Engineer: One cysteine catches my eye: it sits in a loop just after a greasy helix, next to a second cysteine and a proline, and the antibody's heavy chain covers it. What is the target, and what are we building on?

Analyst: The target is a Trm112 family protein from a Gammaproteobacteria bacterium, and the sequence may be one domain of it. The binder is an antibody Fv. All structures and binding effects discussed here are computed inferences; none is an experimental observation.

Engineer: Here are the starting sequences.
Target: MDKKLLSILCCPVTHKGLSLARSSVLSSVNTAIEAGELLNRDGAVVTEKLKEALVTDDGKTLYPINDGIPVLLEGEACALDQLR
Starting antibody, heavy then light: VH: QVQLVQSGAEVKKPGSSVKVSCKASGGSSGMFVVGWVRQAPGQGLEWVGSVIPVYGTPNYARKFQGRVTITADKSSNIAYMELTSLRFEDTAVYYCARGLANMRYYRGGGFNHLFYVWGQGTTVTVSS VL: QSALTQPPSASGSPGQSVTISCTGTYNNVGRYNAVSWYQQHAGKVPKLMIFEASERLSGVPDRFSGSKSGNTASLTVSGLQAEDEADYYCSSGDTSLREQVFGGGTKLTVL
I number each chain sequentially from its first residue, and mark the binder's residues H: or L:. Residues without a prefix are the target's. So the cysteine is C10. What surrounds it?

Analyst: In the starting model, H:M103 in CDR-H3 lies against L9, C10 and P12, and its backbone hydrogen-bonds with that of I8. H:L100 covers M1, L5, I8 and L9. The light chain holds the target's first residues, with L:F51 against K4, L5 and I8. CDR-H1 and CDR-H2 meet a second loop, around P70 to L73. This start is the first reference.

Engineer: Take CDR-H1 first. What does H:F32→Y do?

Analyst: It is predicted to be harmless, scoring about level with the reference, which stays as it is. The phenylalanine only grazes I69, while the tyrosine rests against it more fully. Both are aromatic, so the added hydroxyl probably changes little here.

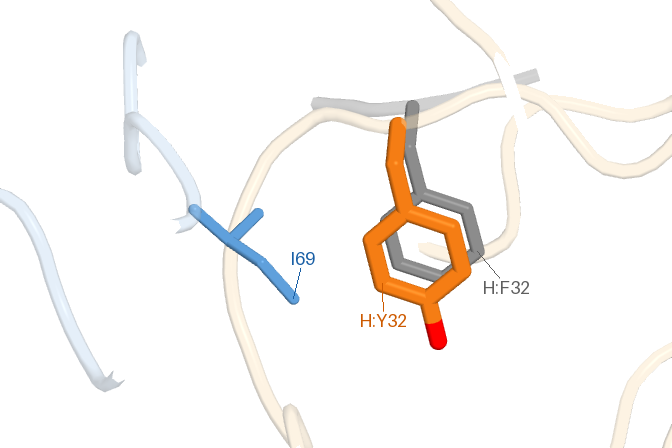
Close-up of H:F32→Y near target residue I69, with the old side chain gray, the new one orange and the target blue. In every panel, a dashed line is a polar contact in that particular model; the discussion ignores those that don't recur across predictions.

Engineer: Next, a design with two mutations, H:Y116→I in CDR-H3 and L:F51→R in the light-chain framework.

Analyst: It scores far below the reference and is dropped. H:Y116 covers M1 and L5, and L:F51 covers K4, L5 and I8. With both replaced, the model is too uncertain to show where the new side chains go. Arginine brings positive charge close to K4, which is also positive, and that may hurt. The pair can't be separated, though, so the isoleucine may share the blame.

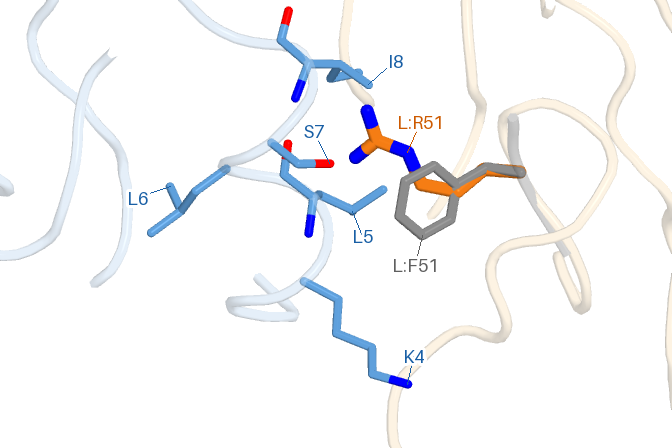
Close-up of L:F51→R, laid onto the earlier design's pose, near K4, L5, L6, S7 and I8.

Engineer: What about two glycines in CDR-H3, H:N102→G and H:R107→G?

Analyst: Together they are expected to reduce affinity strongly, so the reference holds. H:N102 sits against I8 and H:R107 against H15. Glycine has no side chain to replace either contact, a likely reason for the drop, and the model no longer settles on a reliable arrangement. Which glycine matters more is open.

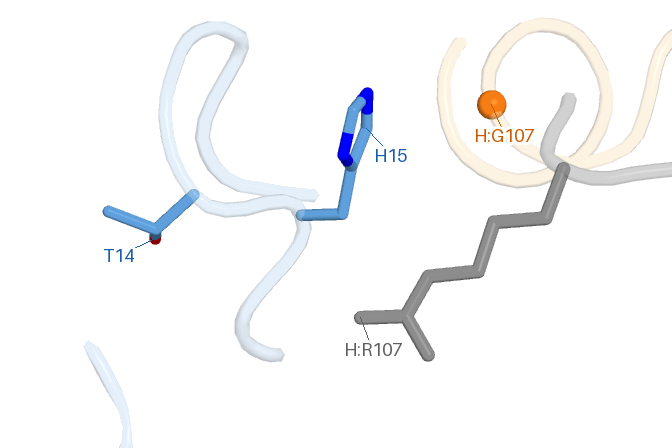
Close-up of H:R107→G near T14 and H15.

Engineer: Back to CDR-H1, with H:S29→Y and H:F32→Y in one design.

Analyst: This pair is expected to enhance affinity, and it becomes the new reference. H:S29 merely brushes N66, I69, V71 and E76. H:Y29 lies against V71, L73 and E76 and hydrogen-bonds to E76. H:Y32 again rests on I69, while H:Y116 loses its contact with M1. Since H:F32→Y alone made no difference, the larger, aromatic H:Y29 is the likelier source of the gain, though the two could work together.

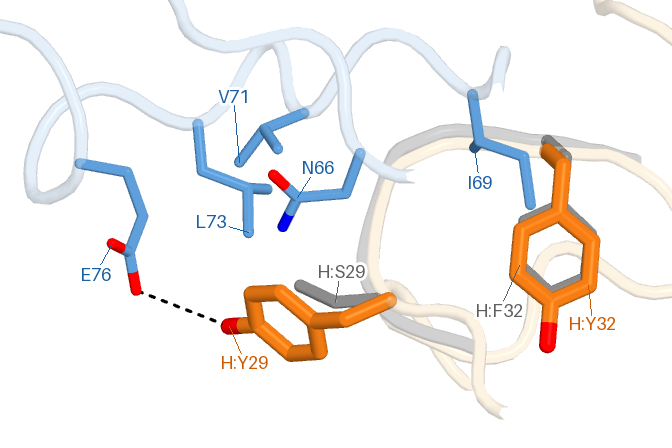
Close-up of H:S29→Y and H:F32→Y near N66, I69, V71, L73 and E76.

Engineer: Now an acid in each chain: H:G30→D in CDR-H1 and L:S58→E in CDR-L2.

Analyst: The design scores far below the reference and is set aside. H:G30 lightly touches I69, P70 and V71. L:S58 hydrogen-bonds to D2 through its backbone and also through its side chain. The altered complex gives no dependable picture of either new contact. One plausible problem is L:E58, whose negative charge would face the negative D2, but H:D30 could be equally at fault.

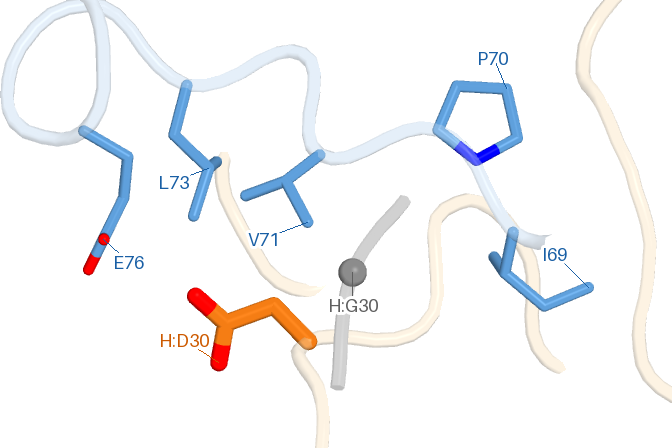
Close-up of H:G30→D near I69, P70, V71, L73 and E76.

Engineer: And H:G27→N, at the start of CDR-H1?

Analyst: It is predicted to be helpful, and H:N27 is carried forward in the new reference. The contacts don't say why: glycine and asparagine both just skim D67, and nothing else at the interface shifts noticeably.

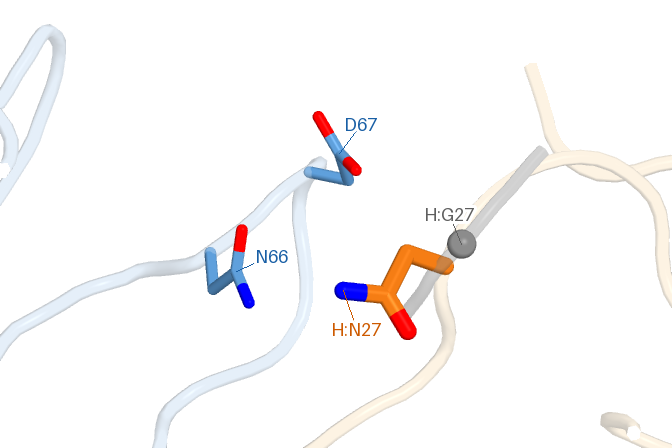
Close-up of H:G27→N near N66 and D67.

Engineer: Try H:L100→V in CDR-H3 with L:N28→D in CDR-L1.

Analyst: The combination is predicted to be strongly harmful, and the reference is unchanged. H:L100 covers M1, L5 and I8 in this reference; H:V100 keeps only I8. H:M103 loses P12, and H:R107 loses a hydrogen bond to H15. There are gains too: H:R104 hydrogen-bonds to S7, and H:Y106 reaches H15. L:28 has no steady target contact in either form, so the contacts can't assign the blame.

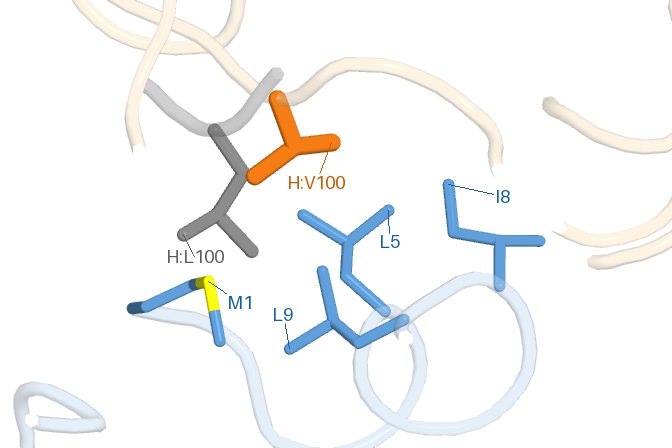
Close-up of H:L100→V near M1, L5, I8 and L9.

Engineer: Now the residue over the cysteine: H:M103→I, paired with L:R56→Q in CDR-L2.

Analyst: This design falls far below the reference and is discarded. H:I103 still covers L9 and C10, but it loses P12 and the backbone hydrogen bond with I8. H:R104 loses its own backbone bond to I8. L:Q56 keeps the backbone hydrogen bond to K4 that L:R56 makes. That points toward H:M103→I, perhaps because isoleucine is shorter and branched, but neither mutation is tested alone.

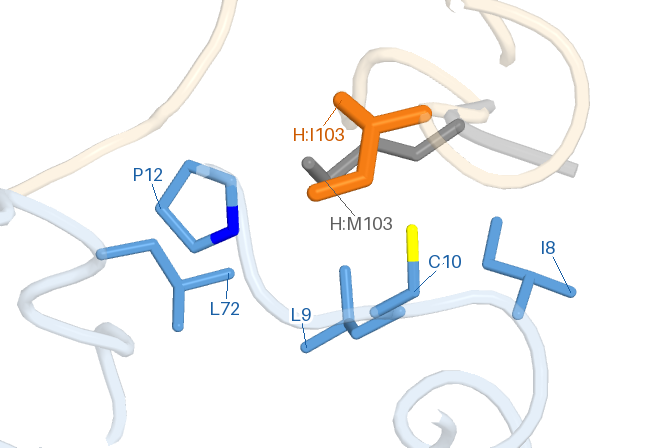
Close-up of H:M103→I near I8, L9, C10, P12 and L72.

Engineer: H:27 is asparagine now. What does H:N27→K do?

Analyst: It is expected to reduce affinity by a wide margin, so asparagine stays. The lysine grazes I69 instead of D67, despite D67's opposite charge. Nearby, H:Y29 gives up E76, both the packing and the hydrogen bond, and leans on N66 instead. H:M31 loses its backbone hydrogen bond with P70. Lysine's extra length and charge probably disturb CDR-H1 here. As a single mutation, it can be judged on its own.

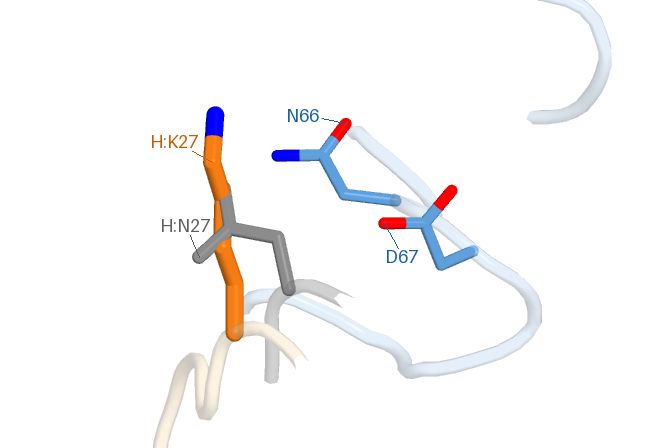
Close-up of H:N27→K near N66 and D67.

Engineer: Suppose H:L100→V comes with H:R107→P instead.

Analyst: That version scores about level with the reference, which is kept. H:V100 now covers M1, L5, I8 and L9, so valine can hold this patch. H:P107 only skims H15, where H:R107 packs and hydrogen-bonds. Valine was also present in the failed pairing with L:N28→D, so it is hard to blame valine alone for that failure.

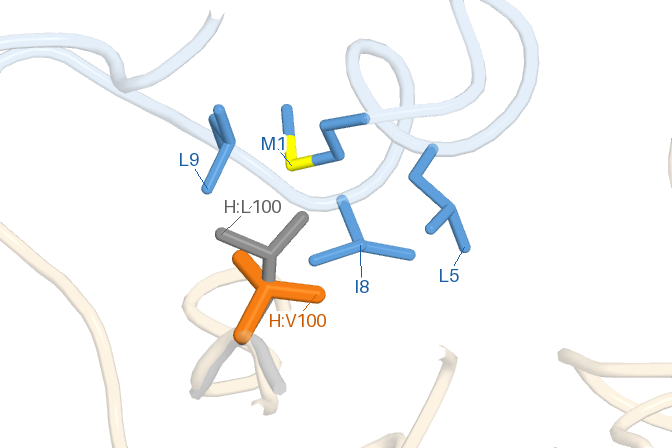
Close-up of H:L100→V near M1, L5, I8 and L9.

Engineer: And a small change in CDR-L3, L:T95→S?

Analyst: Harmless, by the predictions: there is no real difference, and the reference stands. Neither residue makes steady contact with the target, and the mutation removes only a methyl group, so a neutral result is unsurprising.

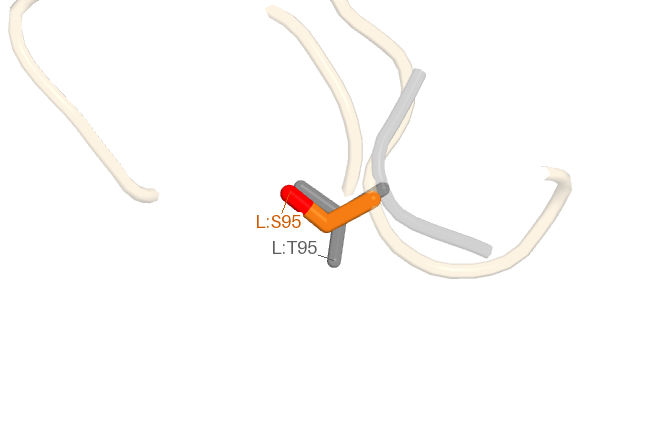
Close-up of L:T95→S, with no target residue close enough to be drawn.

Engineer: Next, two CDR-H3 mutations, H:R98→S and H:N102→L.

Analyst: Together they are predicted to be severely harmful, and the reference remains. H:R98 only brushes I69, while H:N102 sits against I8. The new model is too unsure to place either replacement. Leucine might look like a good match for I8, yet it does no better than glycine did. Asparagine's polar side chain may therefore matter, although both tests of H:102 included a second mutation.

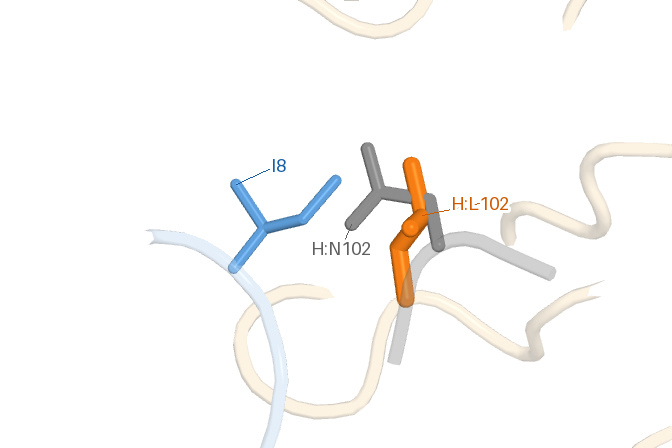
Close-up of H:N102→L near I8.

Engineer: What about H:R107→K on its own?

Analyst: It scores on a par with the reference, so arginine is retained. H:K107 still rests on H15 but loses the hydrogen bond. That bond probably adds little, which also fits the level result with H:P107.

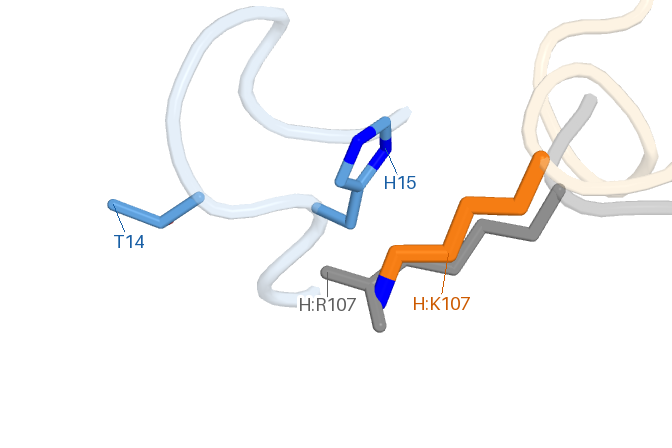
Close-up of H:R107→K near T14 and H15.

Engineer: Consider H:Y106→N and H:G108→E, on either side of that arginine.

Analyst: The pair is expected to enhance affinity, and both mutations enter the new reference. Neither position has a steady target contact before or after. Nearby, H:R104 gains packing on S7 and loses its backbone hydrogen bond with I8. This mixed exchange doesn't explain the gain, and the two mutations can't be ranked.

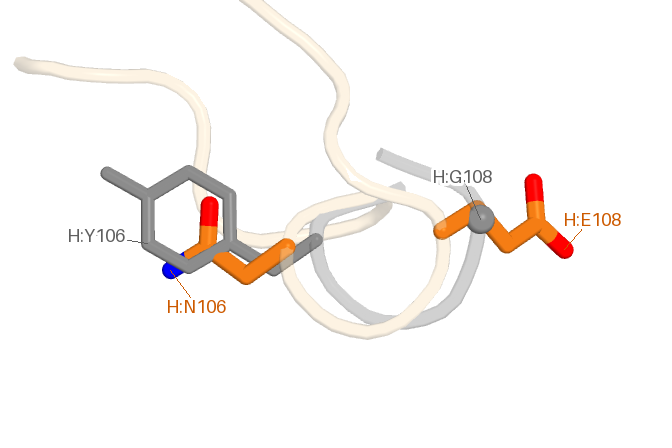
Close-up of H:Y106→N and H:G108→E, with no target residue close enough to be drawn.

Engineer: Now H:G30→V in CDR-H1, together with H:R98→F in CDR-H3.

Analyst: This design scores far below the reference, which does not change. H:V30 does gain packing on I69, while H:F98 loses even the light touch H:R98 had there. The larger losses are next door: H:Y29 drops its hydrogen bond to E76, and H:M31 drops both its backbone bond with P70 and its packing on L72. A side chain at H:30 may crowd the loop, but H:F98 could contribute.

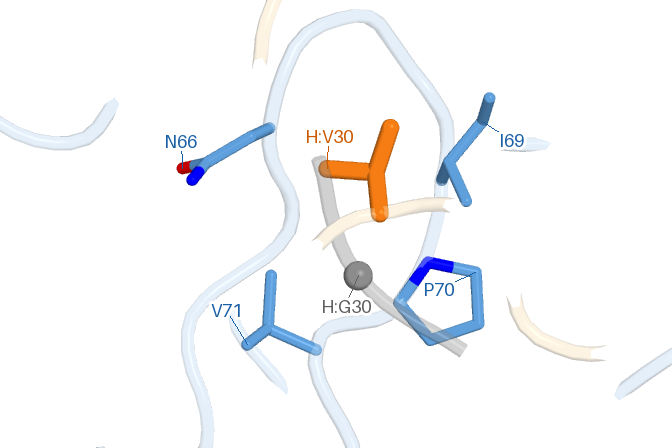
Close-up of H:G30→V near N66, I69, P70 and V71.

Engineer: And H:G30→N with H:R107→Q?

Analyst: A large loss is predicted again, and the reference stands. H:N30 packs on V71, but H:Y29 loses V71 and its hydrogen bond to E76, and H:M31 again loses its backbone bond with P70. H:Q107 still covers H15, so the visible damage is in CDR-H1. That fits crowding at H:30, without clearing H:Q107.

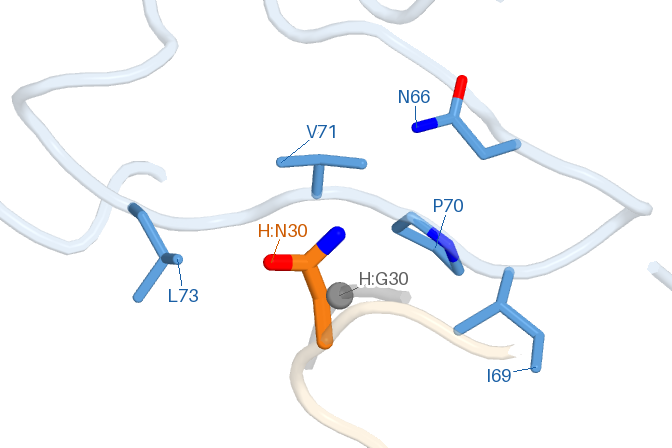
Close-up of H:G30→N near N66, I69, P70, V71 and L73.

Engineer: Which design comes out best, and how far has it moved from the start?

Analyst: The best is the reference that carries H:G27→N, H:S29→Y, H:F32→Y, H:Y106→N and H:G108→E. It is predicted to be far better than the start, with a confidently modelled interface.
Final antibody, heavy then light: VH: QVQLVQSGAEVKKPGSSVKVSCKASGNSYGMYVVGWVRQAPGQGLEWVGSVIPVYGTPNYARKFQGRVTITADKSSNIAYMELTSLRFEDTAVYYCARGLANMRYNREGGFNHLFYVWGQGTTVTVSS VL: QSALTQPPSASGSPGQSVTISCTGTYNNVGRYNAVSWYQQHAGKVPKLMIFEASERLSGVPDRFSGSKSGNTASLTVSGLQAEDEADYYCSSGDTSLREQVFGGGTKLTVL

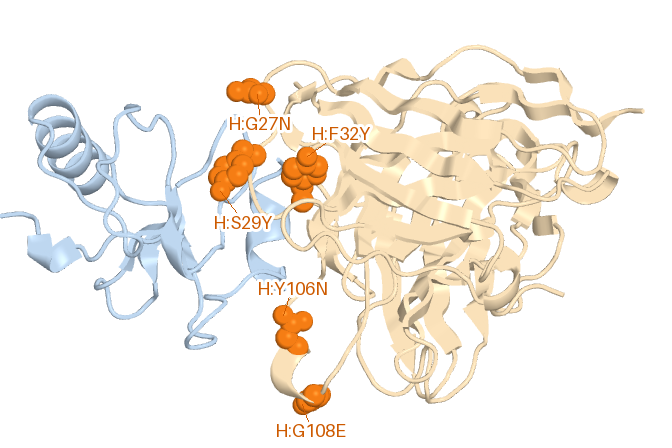
The whole final complex, with the target pale blue, the binder pale orange and the side chains that differ from the start shown as orange spheres.

Engineer: So what does this target want from a binder?

Analyst: The predictions favor three things.

First, a well-shaped CDR-H1 against the loop from N66 to L73 and nearby E76. A tyrosine at H:29 suits this spot, since it can pack on V71 and hydrogen-bond to E76. H:32 accepts either aromatic residue tried. H:30 is best left as glycine: aspartate, valine and asparagine all coincide with large losses, though each came with another mutation. At H:27, asparagine is favored over glycine, and lysine is clearly disfavored.

Second, a mostly greasy CDR-H3 over M1, L5, I8, L9, C10 and P12. H:M103 looks worth keeping for its packing and its backbone bond with I8. H:100 needs a greasy side chain, and valine can serve in place of leucine. H:N102 is an exception: it lies on I8, yet neither glycine nor leucine replaces it successfully in the pairs tried. H:107 is more forgiving, since lysine is tolerated alone and proline alongside H:V100. H:N106 and H:E108 help as a pair, for reasons the contacts don't show.

Third, a light chain that respects the charges near the target's start. L:F51 offers a greasy, aromatic surface to K4, L5 and I8, and L:S58 a small polar one to D2. Positive charge near K4 and negative charge near D2 are best avoided, though both warnings come from paired mutations.

The wider lesson is that a new contact is not enough. H:V30 and H:N30 each gain one, yet their designs lose more from the neighboring residues and are predicted to bind far worse.